# An antibody Fv against a helical face of CutA

An arginine stood at the end of a helix, just where the chain turned into a loop, on the divalent-cation tolerance protein CutA from Chlamydiota. It marked one side of the site addressed by an antibody Fv. Every structure and binding effect described here was a prediction made by computer, with nothing measured.

Target: MSHKWPICVNKKGFVQIYWTCGSIGEAREIACYLVENHLVACANIIPNVESVYLWKEKLESGAEVKVIFKTREEKFEAVKETILQRCSYDVPEILQVPITDGHQPYLDWVASQMPKP

Starting Fv: VH: DVQLQESGPSLVKPSQTLSLTCSVTGDSVTRGLSSWIRKFPGNRLEYMGFVKSNGKAYYNPSLKSRISITRDTSKNQYYLDLNSVTTEDTATYYCANPDLEYWGQGTLVTVSA VL: DIVLTQSPATLSVTPGNSVSLSCRASQSVDILLHWYQQKSHESPRLLIKYASILESGIPSRFSGSGSGTDFTLSINSVETEDFGMYFCQQSYKRTGTFGGGTKLEIK

The two are predicted to dock like this:
Amino acid sequence: MSHKWPICVNKKGFVQIYWTCGSIGEAREIACYLVENHLVACANIIPNVESVYLWKEKLESGAEVKVIFKTREEKFEAVKETILQRCSYDVPEILQVPITDGHQPYLDWVASQMPKP
Amino acid sequence: DVQLQESGPSLVKPSQTLSLTCSVTGDSVTRGLSSWIRKFPGNRLEYMGFVKSNGKAYYNPSLKSRISITRDTSKNQYYLDLNSVTTEDTATYYCANPDLEYWGQGTLVTVSA
Amino acid sequence: DIVLTQSPATLSVTPGNSVSLSCRASQSVDILLHWYQQKSHESPRLLIKYASILESGIPSRFSGSGSGTDFTLSINSVETEDFGMYFCQQSYKRTGTFGGGTKLEIK
Repeated sequence: MSHKWPICVNKKGFVQIYWTCGSIGEAREIACYLVENHLVACANIIPNVESVYLWKEKLESGAEVKVIFKTREEKFEAVKETILQRCSYDVPEILQVPITDGHQPYLDWVASQMPKP
Repeated sequence: DVQLQESGPSLVKPSQTLSLTCSVTGDSVTRGLSSWIRKFPGNRLEYMGFVKSNGKAYYNPSLKSRISITRDTSKNQYYLDLNSVTTEDTATYYCANPDLEYWGQGTLVTVSA
Repeated sequence: DIVLTQSPATLSVTPGNSVSLSCRASQSVDILLHWYQQKSHESPRLLIKYASILESGIPSRFSGSGSGTDFTLSINSVETEDFGMYFCQQSYKRTGTFGGGTKLEIK
């Protein structure tokens, strides 16, 4: 009898989306657009994120802006493509992180902002 | 309230360059995508290209050797240059911003000897 | 390139009846499919964005559905001002493409 792996499923179908961009103005514009078009329920904008990385073998640092969206899992592709069309970076950070559990009234509110088709 | 207005010649001779201007009011030309679209006789729409907020332009592959889209942020305008036109470039030309949400009234450009 | 095929090319309808217009994509565009109306001598007007979201100011008799490759624009109880051309447009791949259009005309 094969061992059945526990299935770590997002039974509520919600995700966080992490996006990093270069300016607070861009963050605000794109976040507002996504909220208004019901692609995300909300956005948290974190200014003055200091990023450290290697680029062409040189250590670099810079100030960036991180945005965290909450939305339904099935919205990820549309959110990603919308950001890619509008953002300044050629290869921005856009990551999906499943929400495995949460305060149910908050998740209910998230669902209410994005009616299913 | 965003408004767009196309301006330029209504008649262009074959082999010349078609140059059009889109004037934007009520928003910045740098917000979203600043696009050019044309409608041929027979109601076929073609997305010609756009410029992003960072100034990078993307062109329809069918036009990429002939098309240039540029902007002037101080005038809040963006431009279309289409080189080496033929009668097949006769169309109504529209500008649209941001993305394709607001459209200009359109300008008919006829390419004729 | 992503090809959008609209059908029928022409749809004749008596005002008061309901209609559905089809747009089929040659590959998945997820929900990045938008619908425009263009009446004679007017600029295109955005009706539906992201397959199903009604643009502000558009009458509720318009609705959109679908995802992936198959999309439908529905008009419940067509009114005389609804006659004209209808186009779908995808924003999944640059620079985007339009369908060939459906002409909605009075029967």

Heavy- and light-chain residues carry the prefixes H: and L:, numbered sequentially along each chain; unprefixed residues belong to the target. At the start, that arginine, Arg86, formed a salt bridge with H:Asp99, while the light chain lay across the helices around Tyr33 and Glu81. Each candidate was built on the best design so far, called the baseline, and compared with it.

## The light chain along the helices

Introducing L:aspartate 30 to glutamate was predicted to lower binding. This CDR-L1 residue touched Glu77 in both forms, but with glutamate, L:Tyr92 lost its hydrogen bond to Glu77 and its packing against Glu77 and Glu81. The charge was unchanged, so the extra length may have disturbed the neighbouring loop. The edit was dropped.

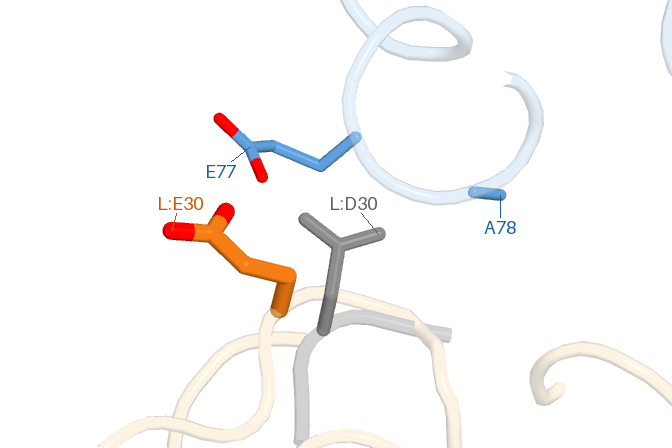
L:aspartate 30 to glutamate near Glu77 and Ala78, with the old side chain gray, the new one orange and target residues blue. These views use one predicted model apiece and draw its polar contacts as dashes; a bond that most other predictions lack is treated as absent in the text.

Editing L:tyrosine 50 to phenylalanine, in CDR-L2, probably made no difference to modelled binding. Removing the hydroxyl ended the hydrogen bonds to Tyr33 and Thr82, and the ring left Leu39 while staying against Tyr33 and Asn37. Nearby, L:Ile31 traded Ala78 for Leu39 and L:Ile53 reached Asn37, while L:Asp30 lost touch with Glu77 and L:Tyr92 lost its bond to it. The ring seemed to matter more than its hydroxyl. Tyrosine stayed.

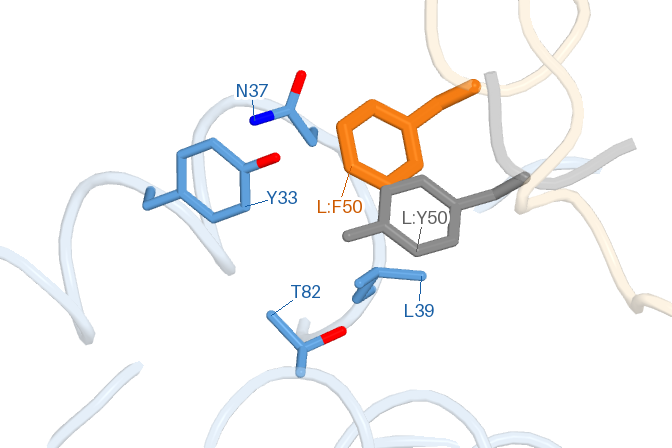
L:tyrosine 50 to phenylalanine among Tyr33, Asn37, Leu39 and Thr82.

The next candidate combined H:lysine 56 to arginine, L:isoleucine 31 to valine, L:leucine 32 to asparagine and L:tyrosine 92 to threonine, which rendered the Fv far less sticky toward the target in the prediction. Previously, H:Lys56 in CDR-H2 had paired with Asp90, and the three light-chain residues had covered Glu77, Ala78 and Glu81. Afterwards, the Fv could not be placed reliably. Shrinking that hydrophobic cover was a plausible cause, though no single edit could be blamed. None was kept.

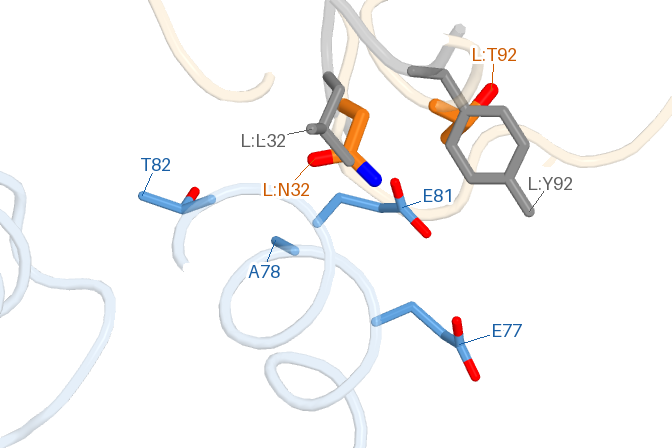
L:leucine 32 to asparagine and L:tyrosine 92 to threonine beside Glu77, Ala78, Glu81 and Thr82.

Should the Fv carry L:lysine 49 to histidine, the calculation said, its affinity would fall steeply. This framework lysine, just before CDR-L2, had rested against Asn37 and hydrogen-bonded to it. The histidine variant gave no trustworthy arrangement to inspect. A short, rigid ring may have been a poor substitute for a flexible chain ending in an amine, and lysine remained.

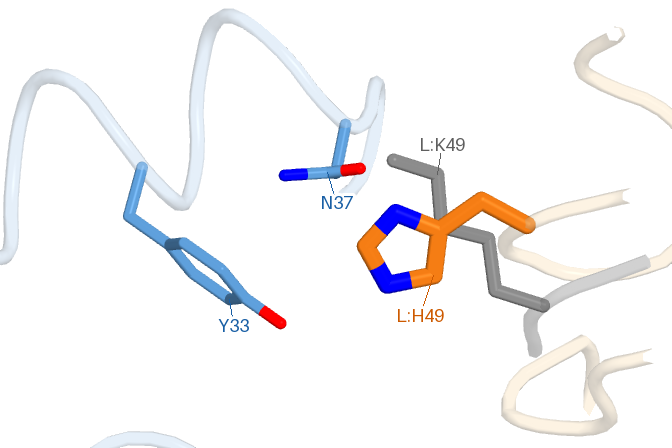
L:lysine 49 to histidine near Tyr33 and Asn37.

Next to the baseline, the L:aspartate 30 to leucine variant was predicted to bind far worse. Aspartate had touched Glu77, whereas leucine left the binding geometry uncertain. Removing a negative charge beside a glutamate might have seemed helpful, but this result and the earlier one suggested a need for a short polar side chain. The baseline stood.

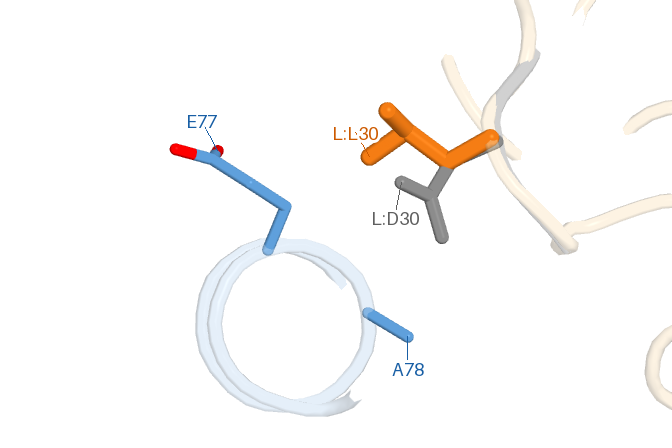
L:aspartate 30 to leucine beside Glu77 and Ala78.

## Around His38 and Gln85

After L:isoleucine 53 to leucine, the computed affinity was higher. In CDR-L2, isoleucine had touched only His38, while leucine lay against Asn37 as well. Moving the branch farther from the backbone apparently suited this helix end. The gain came even though H:Arg31 loosened from Glu29 and H:Asn54 lost its hydrogen bond to the Ser88 backbone. This candidate became the baseline.

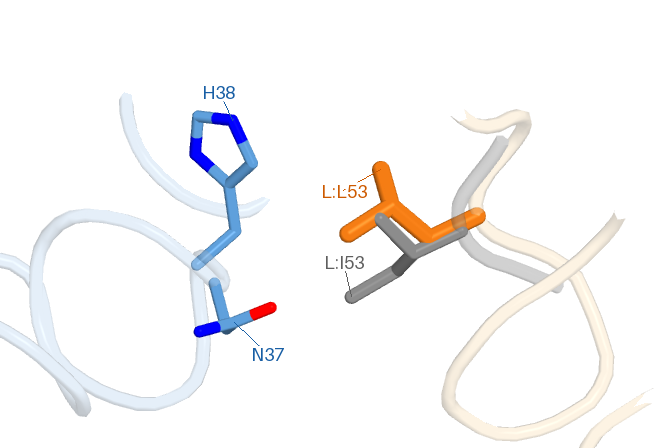
L:isoleucine 53 to leucine against Asn37 and His38.

Introducing L:serine 91 to phenylalanine was expected to raise binding. In the current baseline, this CDR-L3 serine only grazed Gln85. Phenylalanine lay against the glutamine and hydrogen-bonded to it through the binder backbone. The larger side chain plausibly filled spare room and steadied the loop, and the edit was carried forward.

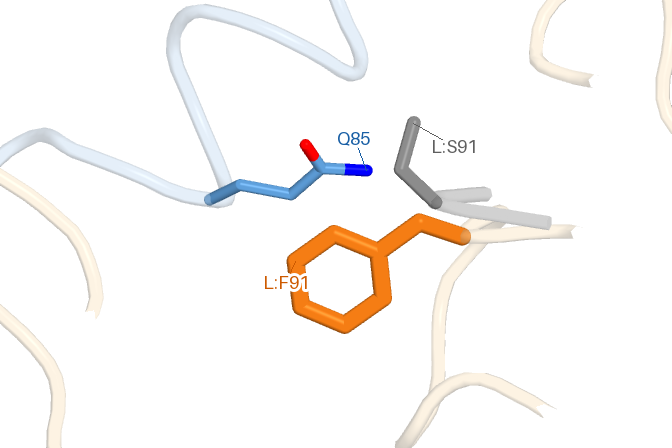
L:serine 91 to phenylalanine beside Gln85.

## The Arg86 turn and the Glu77 edge

Together, H:leucine 33 to phenylalanine, H:serine 53 to glycine, L:serine 52 to aspartate and L:phenylalanine 91 to valine probably left predicted binding about unchanged. In CDR-H1, the new ring met Arg86, where leucine had only brushed Gln85. In CDR-H2, glycine gave up serine's hydrogen bond to the Arg86 backbone, and in CDR-L2, aspartate drew back from Pro117. L:Val91 kept the backbone bond to Gln85 without the packing, though L:Arg94 now touched that residue. Gains and losses may have cancelled, and the baseline was retained.

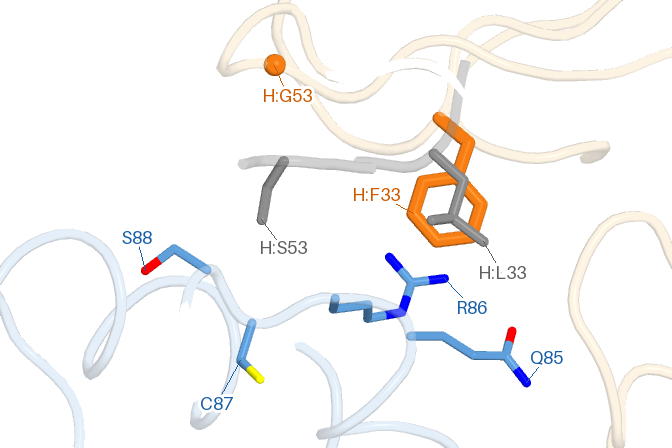
H:leucine 33 to phenylalanine and H:serine 53 to glycine near Gln85, Arg86, Cys87 and Ser88.

Combining H:lysine 52 to asparagine, H:asparagine 54 to leucine, L:tyrosine 50 to aspartate and L:serine 52 to asparagine made the modelled Fv much less sticky toward CutA. In CDR-H2, H:Lys52 had bonded to the Leu84 backbone; asparagine instead bonded to the backbone of Gln85, Arg86 and Cys87. H:Leu54 gave up a hydrogen bond to Ser88 but touched Glu26, Cys87 and Ser88. Both edited CDR-L2 residues, however, lost steady contact, vacating Tyr33, Asn37, Leu39, Thr82 and Pro117. Losing the aromatic ring was a likely cause, although it was not isolated. The set was discarded.

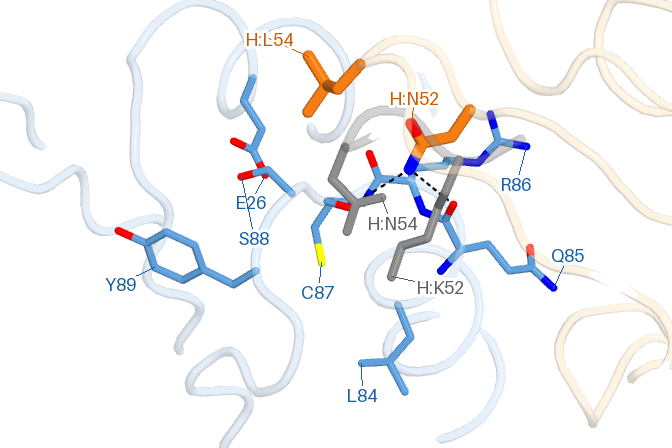
H:lysine 52 to asparagine and H:asparagine 54 to leucine near Glu26 and the stretch from Leu84 to Tyr89.

With L:aspartate 30 to lysine, affinity was projected to fall sharply. Lysine still touched Glu77 but formed no salt bridge, and L:Tyr92 lost both its packing and its hydrogen bond there. Acidic, hydrophobic and basic replacements had all fared worse, which pointed to size or loop shape more than charge. Aspartate was retained.

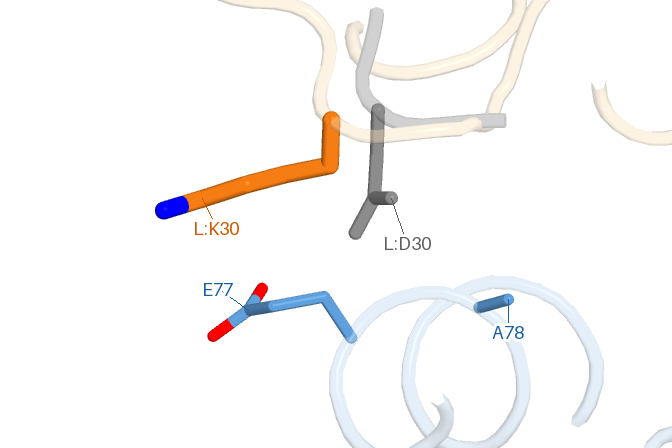
L:aspartate 30 to lysine beside Glu77 and Ala78.

Compared with the baseline, a candidate carrying H:lysine 52 to asparagine, H:asparagine 54 to proline, L:tyrosine 92 to histidine and L:lysine 93 to glycine was predicted to bind better. H:Asn52 exchanged the Leu84 backbone bond for bonds to the backbone of Gln85 and Cys87, and leaned on Arg86. Proline stayed against Ser88 without asparagine's hydrogen bond, and H:Ser53 gained a bond to Glu29.

In CDR-L3, histidine preserved tyrosine's contacts with Glu77 and Glu81. L:Lys93 had scarcely reached Glu81 and Gln85, but glycine bonded to both through its backbone, perhaps because it let the loop settle closer. The credit could not be divided, and all four edits entered the baseline.

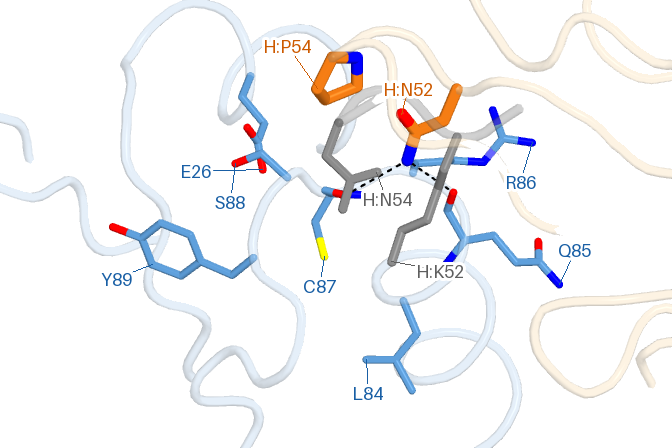
H:lysine 52 to asparagine and H:asparagine 54 to proline beside Glu26 and residues Leu84 to Tyr89.

## The Ala78 patch and the rim

After L:leucine 32 to histidine, predicted affinity was lower. Both side chains covered Ala78 and Glu81, but with histidine, L:Asp30 left Glu77 and L:His92 lost its hydrogen bond to it. The phenylalanine candidate at L:50 had tolerated similar losses, so those alone did not explain the result. A polar ring may simply have suited the alanine's methyl group less well. Leucine stayed.

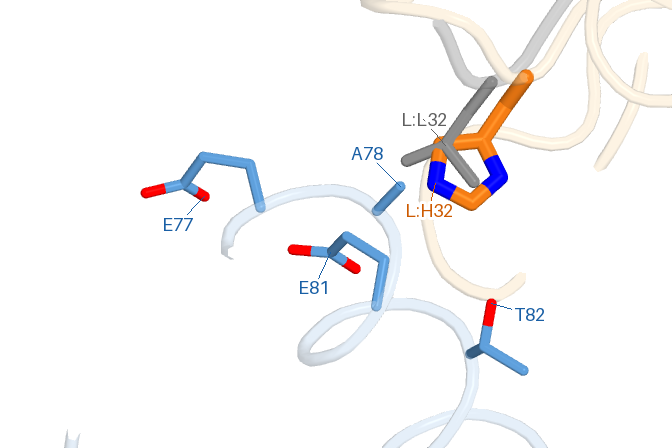
L:leucine 32 to histidine among Glu77, Ala78, Glu81 and Thr82.

Introducing H:proline 54 to aspartate, L:isoleucine 31 to methionine, L:serine 52 to tyrosine and L:leucine 53 to serine was calculated to lower binding greatly. Aspartate still touched Ser88, methionine added Lys75 to the Ala78 contact, and tyrosine met Pro117 more fully than serine had. L:Ser53, however, abandoned Asn37 and His38. That loss fitted leucine's earlier benefit, though the other edits could also have contributed. None was adopted.

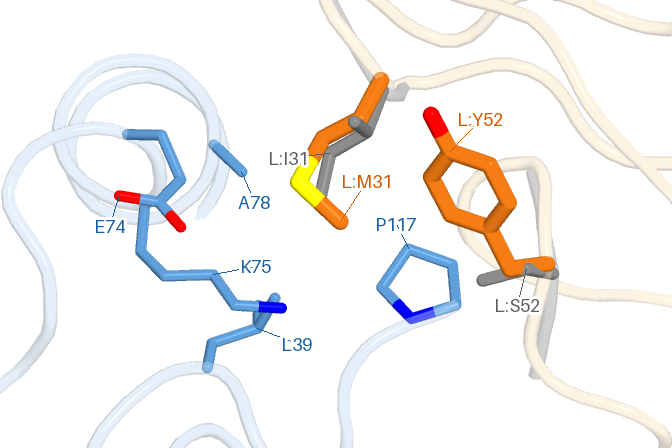
L:isoleucine 31 to methionine and L:serine 52 to tyrosine near Leu39, Glu74, Lys75, Ala78 and Pro117.

Editing H:arginine 31 to lysine probably had no effect on computed binding. Both basic side chains made only glancing contact with Glu29 from CDR-H1, so little seemed to be at stake in the exchange. Arginine remained.

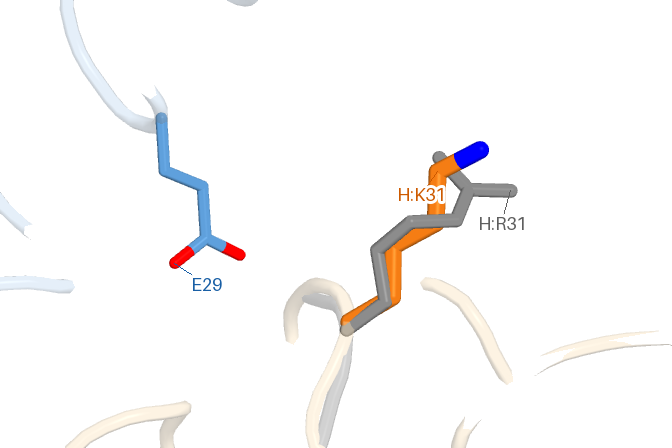
H:arginine 31 to lysine near Glu29.

Reverting L:histidine 92 to tyrosine left the Fv no more or less sticky in the model. Either ring hydrogen-bonded to Glu77 and lay against Glu77 and Glu81. This suggested that the earlier four-edit gain owed little to histidine, which nevertheless stayed in the baseline.

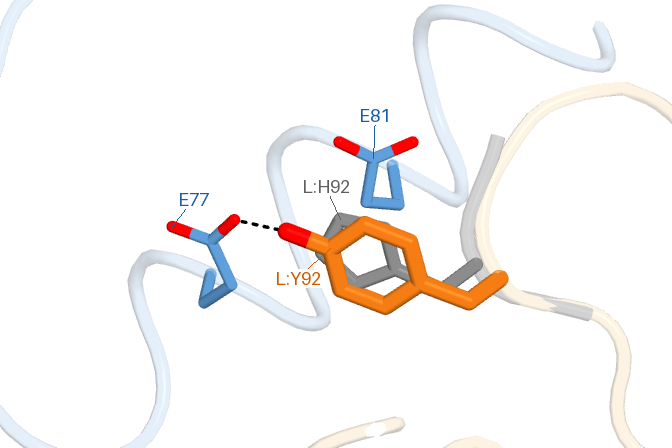
L:histidine 92 to tyrosine against Glu77 and Glu81.

## The whole interface

The best design carried H:Asn52, H:Pro54, L:Leu53, L:Phe91, L:His92 and L:Gly93. It was predicted to bind far better than the starting Fv, with a confidently modelled interface.

Final Fv: VH: DVQLQESGPSLVKPSQTLSLTCSVTGDSVTRGLSSWIRKFPGNRLEYMGFVNSPGKAYYNPSLKSRISITRDTSKNQYYLDLNSVTTEDTATYYCANPDLEYWGQGTLVTVSA VL: DIVLTQSPATLSVTPGNSVSLSCRASQSVDILLHWYQQKSHESPRLLIKYASLLESGIPSRFSGSGSGTDFTLSINSVETEDFGMYFCQQFHGRTGTFGGGTKLEIK

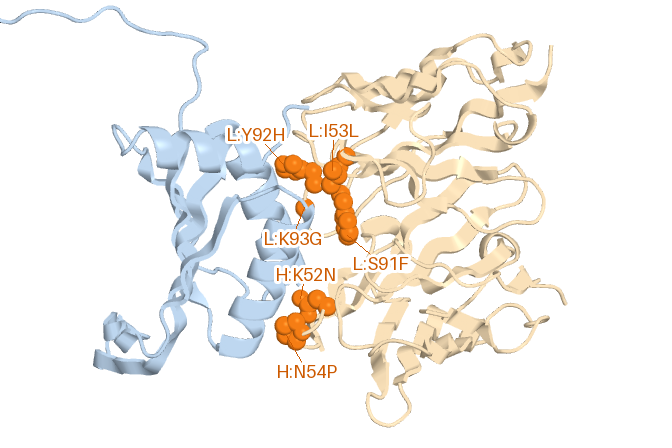
The final complex, with the target pale blue, the Fv pale orange and side chains that differ from the start as orange spheres.

Along the helices, the predictions favored lysine at L:49 for Asn37, an aromatic ring at L:50 near Tyr33, and leucine at L:53 across Asn37 and His38. They also favored short aspartate at L:30, leucine at L:32 over Ala78, phenylalanine at L:91 against Gln85, and a hydrogen-bonding ring at L:92 for Glu77.

Around the Arg86 turn and the helix before it, the favored design bonded to the target's backbone through H:Asn52 and to Glu81 and Gln85 through the backbone of L:Gly93, with H:Pro54 against Ser88. These three were supported only as a group. Salt bridges from H:Asp99 to Arg86 and from H:Lys56 to Asp90 were present at both start and finish.

The predictions argued against larger residues at L:30 and histidine at L:32 or L:49. Less certainly, since those edits came in combinations, they also argued against small polar residues at L:50 or L:53.